The target was the molybdopterin synthase sulfur carrier subunit from Chloroflexota.

Target sequence: MSDKDLIPITVELFGTSRLASGLRQLEIRLPSEVTPHRLAASLADACPALVGHGISGSRDALQDGYVLNLNGTAFLGQDVPVLKAGDSLLLLSNQAGG

Starting minibinder sequence: GSKISIQELLMLAGNYRIFAKTLEYKGEPLSPEERRQVEERLALIKENLEYARSLAKDPKVPESTKPDVREAVEEYEEDKAAYEELLKQ

Folding the sequences together gives this model.
Amino acid sequence: MSDKDLIPITVELFGTSRLASGLRQLEIRLPSEVTPHRLAASLADACPALVGHGISGSRDALQDGYVLNLNGTAFLGQDVPVLKAGDSLLLLSNQAGG
Amino acid sequence: GSKISIQELLMLAGNYRIFAKTLEYKGEPLSPEERRQVEERLALIKENLEYARSLAKDPKVPESTKPDVREAVEEYEEDKAAYEELLKQ
């Protein structure tokens, strides 16, 4: 797969993820069909500060207490919908428990 | 209680942002019902913003908590701006 198959995705950061990274958002490039594992790894590669503050220490999943929302329309679960260029992912924490 | 915690403030700010994103993604003018919902939430956003600002100035709030309070102020300011922008459309 070449760079031509990657699309630009905005990831907006909130709460502890924003505090740890110092970023309100970042751009990553992803294939339109991506696994949750690869999505988490791509975020960790693009912004290592998120490891332990949104991304698990193993870099292959969201940390417990964090969720991704696509365009305000869907929370991501075990599958990621097919992405389109210009899509926004919102990385949100639920810190009530911790 | 009558006042919500800083962690609850942050969680609500995120929820307000998600709702704004839903309407932005739709890309159409607000319906009358959607406009009413935006106006109601904007009033709550403004109330929570003022509360977060008061916590930022309160010497009784522990310094260890102040980064979270400042983050809440920032997120509610962003929510306010997003909701005000929706009302222009």

All structures and binding effects described here came from computation, and none was measured.

## Variant 1: R17->W

The mutation R17->W, in the binder's first helix, decreased predicted affinity relative to the starting design, which remained the baseline. Arginine had formed a salt bridge with target E12 and rested against target F14. Tryptophan kept the F14 contact and reached target L90, but offered E12 only a hydrogen bond. The added nonpolar contact apparently did not repay the loss of the charge pair.

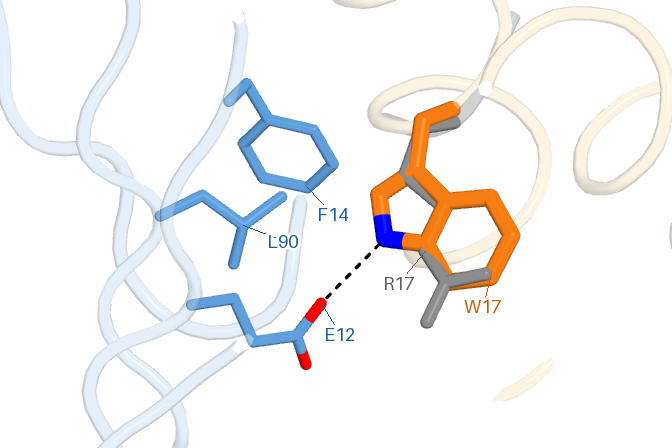
R17->W beside target E12, F14 and L90, with the old side chain in gray, the new one in orange and target residues in blue. Only one of the repeated predictions is pictured each time, with dashes for its possible hydrogen bonds; the text goes by what most predictions agree on, which may be fewer bonds.

## Variant 2: E74->P

With E74->P, in the binder's third helix, predicted binding was far weaker. The glutamate had formed salt bridges with target R18 and R24, whereas the variant could not be placed reliably on the target. Proline removes the charge and also disrupts helical hydrogen bonding, so either effect could have been responsible.

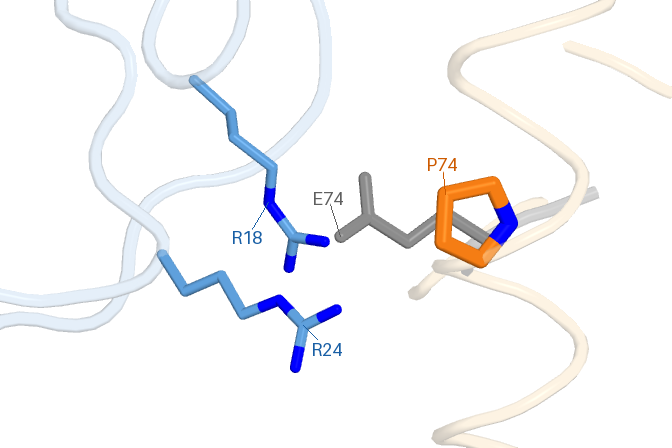
E74->P overlaid on the baseline pose, with target R18 and R24.

## Variant 3: K21->L

The first-helix mutation K21->L was far inferior by the score. Lysine had done two jobs, pairing its charged tip with target E12 while lying against target N71, G72 and L90. No dependable model of the complex emerged with leucine, which might supply nonpolar contact but cannot replace the salt bridge.

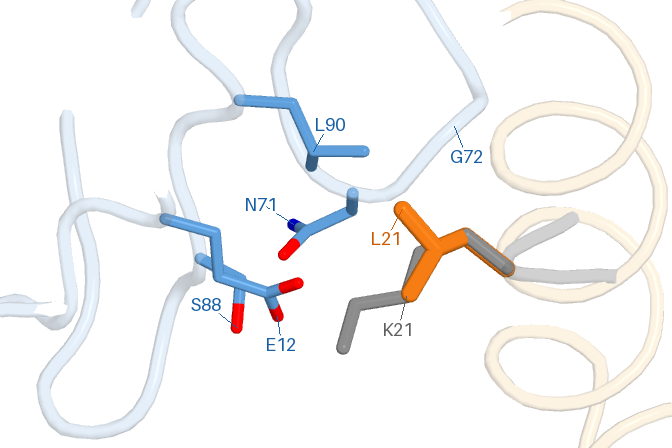
K21->L overlaid on the baseline pose, with target E12, N71, G72, S88 and L90.

## Variant 4: E75->W

Predicted affinity decreased sharply with E75->W in the third helix. The glutamate had lain against target F14 and R18 and hydrogen-bonded to the backbone of target G15. The variant's binding position was uncertain, but a bulky indole would plausibly be a poor substitute for a carboxylate so close to the target backbone.

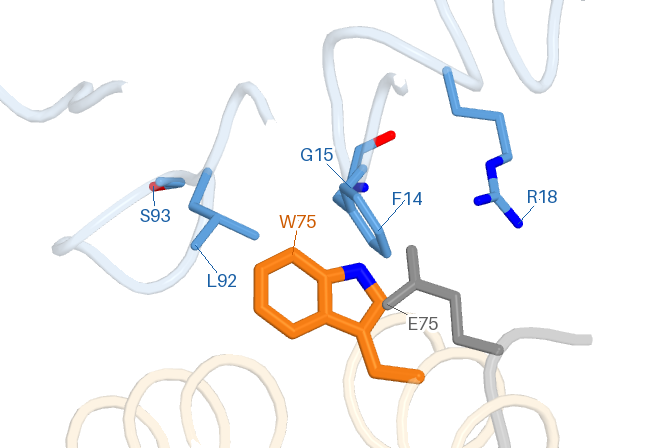
E75->W among target F14, G15, R18, L92 and S93.

## Variant 5: I18->A

Shortening a first-helix side chain through I18->A made predicted binding weaker. Isoleucine had fitted against target N69, G72, F75 and L92, while alanine only grazed target N69, G72, L90 and L92. A lone methyl group probably left this partly hydrophobic patch underfilled.

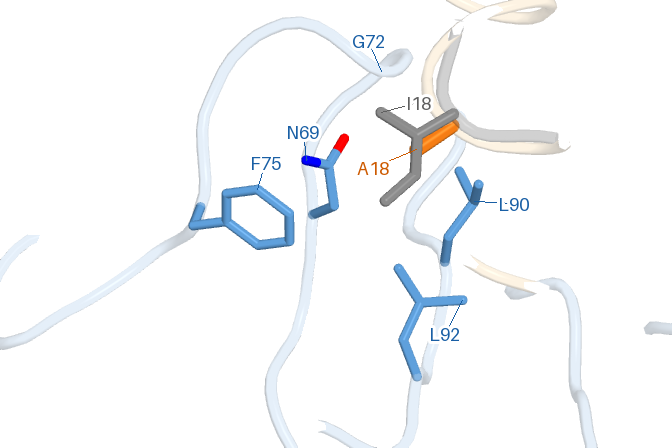
I18->A facing target N69, G72, F75, L90 and L92.

## Variant 6: Y25->T

Y25->T, farther along the first helix, left predicted affinity about the same and was not retained. Tyrosine had contacted target N71 and T73. Threonine lost T73 but stayed against N71 and hydrogen-bonded to its backbone, while binder K21 gained a hydrogen bond to target S88. These polar gains may have offset the loss of the ring.

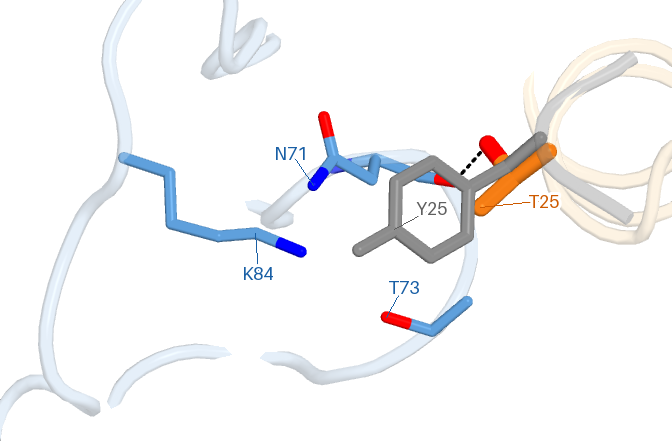
Y25->T near target N71, T73 and K84.

## Variant 7: E78->D

The third-helix mutation E78->D was comparable by the score, so the baseline stayed as it was. Aspartate, although one methylene shorter, preserved the salt bridges to target R18 and R24. The long, flexible arginines could presumably accommodate either acid.

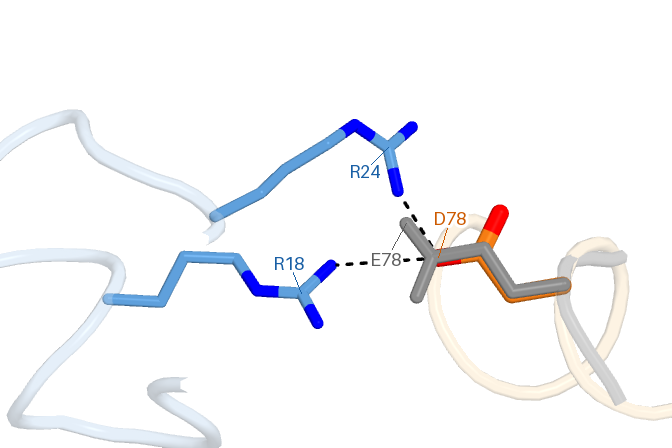
E78->D opposite target R18 and R24.

## Variant 8: E78->K

Reversing the same charge with E78->K greatly decreased predicted affinity. A positive group replaced the acid that had paired with target R18 and R24, and the binder no longer had a well-defined placement. Taken with the aspartate result, this suggested that negative charge mattered more here than exact length.

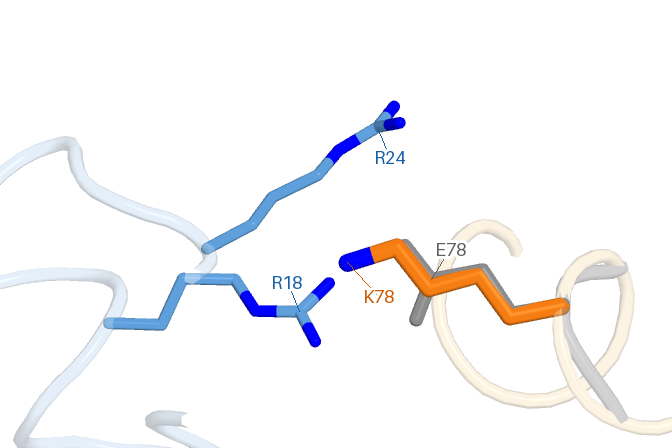
E78->K superimposed on the baseline pose, with target R18 and R24.

## Variant 9: E75->M

E75->M gave much weaker predicted binding, with no trustworthy bound structure. Methionine is flexible and could in principle lie against target F14 and R18, but it is a poor replacement for glutamate in the hydrogen bond to target G15. Bulk alone therefore seemed unlikely to explain the earlier tryptophan result at this position.

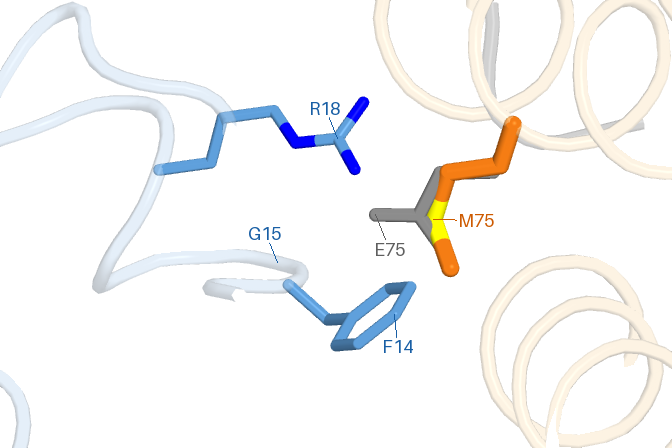
E75->M beside target F14, G15 and R18.

## Variant 10: I18->V

With I18->V, predicted affinity increased, and this variant became the baseline. Valine gave up isoleucine's contact with target F75 but held those with target N69, G72 and L92. Elsewhere, binder M11 met target A96 and binder K21 hydrogen-bonded to target S88. Valine may have been large enough to fill the patch, unlike alanine, yet small enough to let neighboring residues settle.

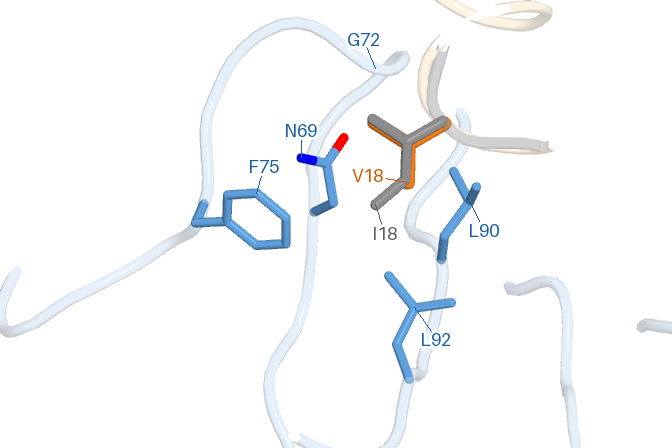
I18->V facing target N69, G72, F75, L90 and L92.

## Variant 11: E71->T

Adding E71->T in the third helix produced a variant superior by the score, and the mutation joined V18 in the baseline. Glutamate had touched target R18 and L19 and formed a salt bridge with R18. Threonine only brushed target G15, R18 and L19, but binder P67 now rested on L19. The smaller residue may have made room for that nonpolar contact, while other binder acids remained available to R18.

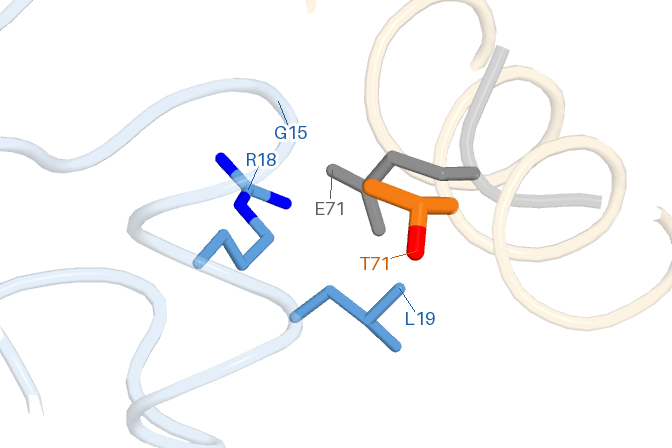
E71->T near target G15, R18 and L19.

## Variant 12: T65->L

Predicted binding was essentially unchanged by T65->L, which was not carried forward. Neither residue at this third-helix position made a persistent contact with the target, so the extra hydrophobic surface probably had nothing to engage.

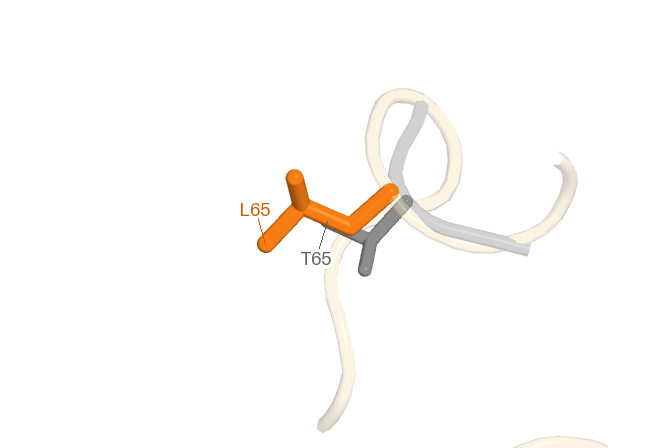
T65->L, with no target residue close enough to be drawn.

## Variant 13: E75->K

E75->K caused a large decrease in predicted affinity. In the current baseline, the glutamate formed a salt bridge with target R18 in addition to its contacts with target F14 and G15. Lysine, for which no reliable complex was obtained, would be expected to repel that arginine. Like tryptophan and methionine, it lacked the carboxylate that this position appeared to need.

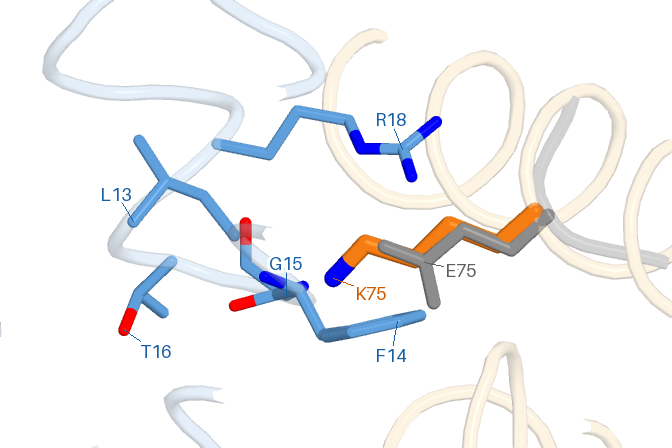
E75->K superimposed on the baseline pose, with target L13, F14, G15, T16 and R18.

## Variant 14: Y25->W

The variant carrying Y25->W was inferior by the score. In this baseline, tyrosine touched target N71 and T73 and hydrogen-bonded to target K84, whereas tryptophan retained only N71. Binder T71 gained contact with target G15, but binder M11 lost target Q95 and binder V18 lost target L92. Since the smaller threonine had been tolerated, the larger ring may have shifted the first helix.

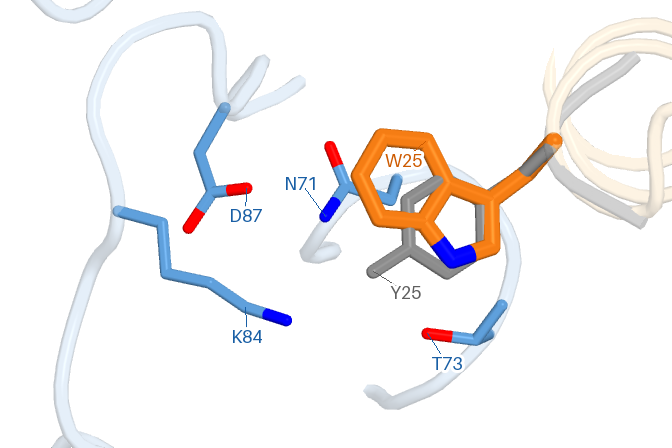
Y25->W among target N71, T73, K84 and D87.

## Variant 15: T22->G

Predicted binding became stronger with the first-helix mutation T22->G, which entered the baseline. Threonine had hydrogen-bonded to the backbone of target G72. Glycine only skimmed target N71, G72 and T73, and binder M11 lost its contact with target Q95. These contacts did not explain the gain, although removing the side chain might have eased crowding against the target loop.

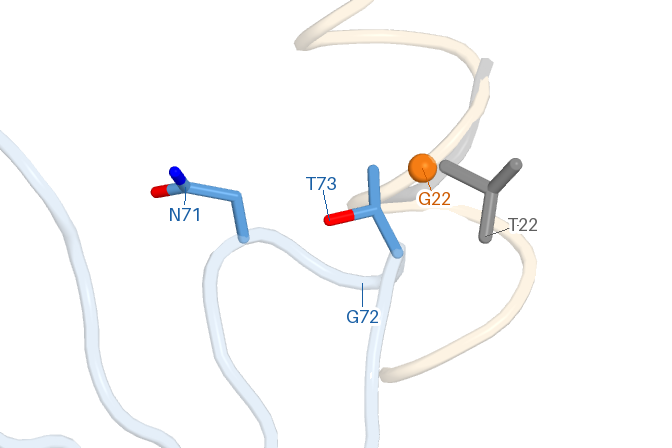
T22->G alongside target N71, G72 and T73.

## Variant 16: K21->Q

After K21->Q, predicted affinity decreased steeply. Lysine had paired with target E12, hydrogen-bonded to target S88 and lain along target N71, G72 and L90, while the glutamine variant could not be positioned with confidence. Neither polar glutamine nor nonpolar leucine had substituted for it, which pointed to a need for lysine's positive charge, perhaps together with its reach.

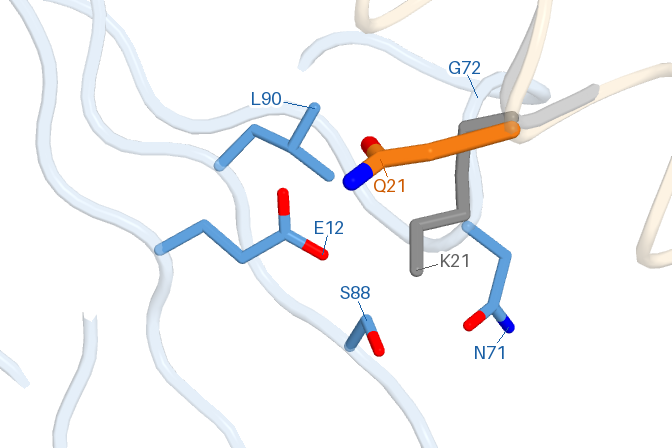
K21->Q overlaid on the baseline pose, with target E12, N71, G72, S88 and L90.

## The final design and the target's preferences

The best design combined I18->V, E71->T and T22->G. It was far superior to the start by the score, and its interface was modelled with confidence.

Final sequence: GSKISIQELLMLAGNYRVFAKGLEYKGEPLSPEERRQVEERLALIKENLEYARSLAKDPKVPESTKPDVRTAVEEYEEDKAAYEELLKQ

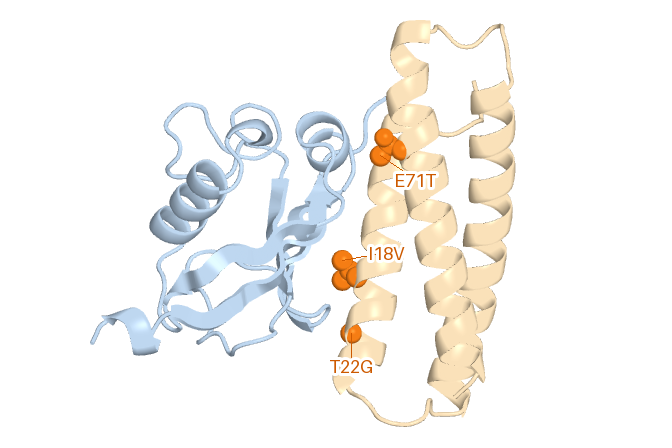
The whole final complex, with the target in pale blue, the binder in pale orange and the side chains that differ from the start as orange spheres.

The predictions favored a binder that brought opposite charges to the target on two helices. On the first helix, they favored long, positive side chains, R17 and K21, facing target E12. On the third, they favored acids: E74 and either glutamate or aspartate at position 78 for target R18 and R24, and E75 for target R18 and the G15 backbone.

Around these charge pairs, the predictions preferred modest size, with valine at binder position 18 against target N69, G72 and L92, glycine at 22 beside the target loop, and threonine at 71. Position 25 accepted tyrosine or threonine, while binder L10 and P67 added contacts with target G15 and L19, respectively. The changes to avoid, judged by predicted affinity, were removing or reversing the charges at binder positions 17, 21, 75 and 78, placing proline at 74, trimming 18 to alanine, and enlarging 25 to tryptophan.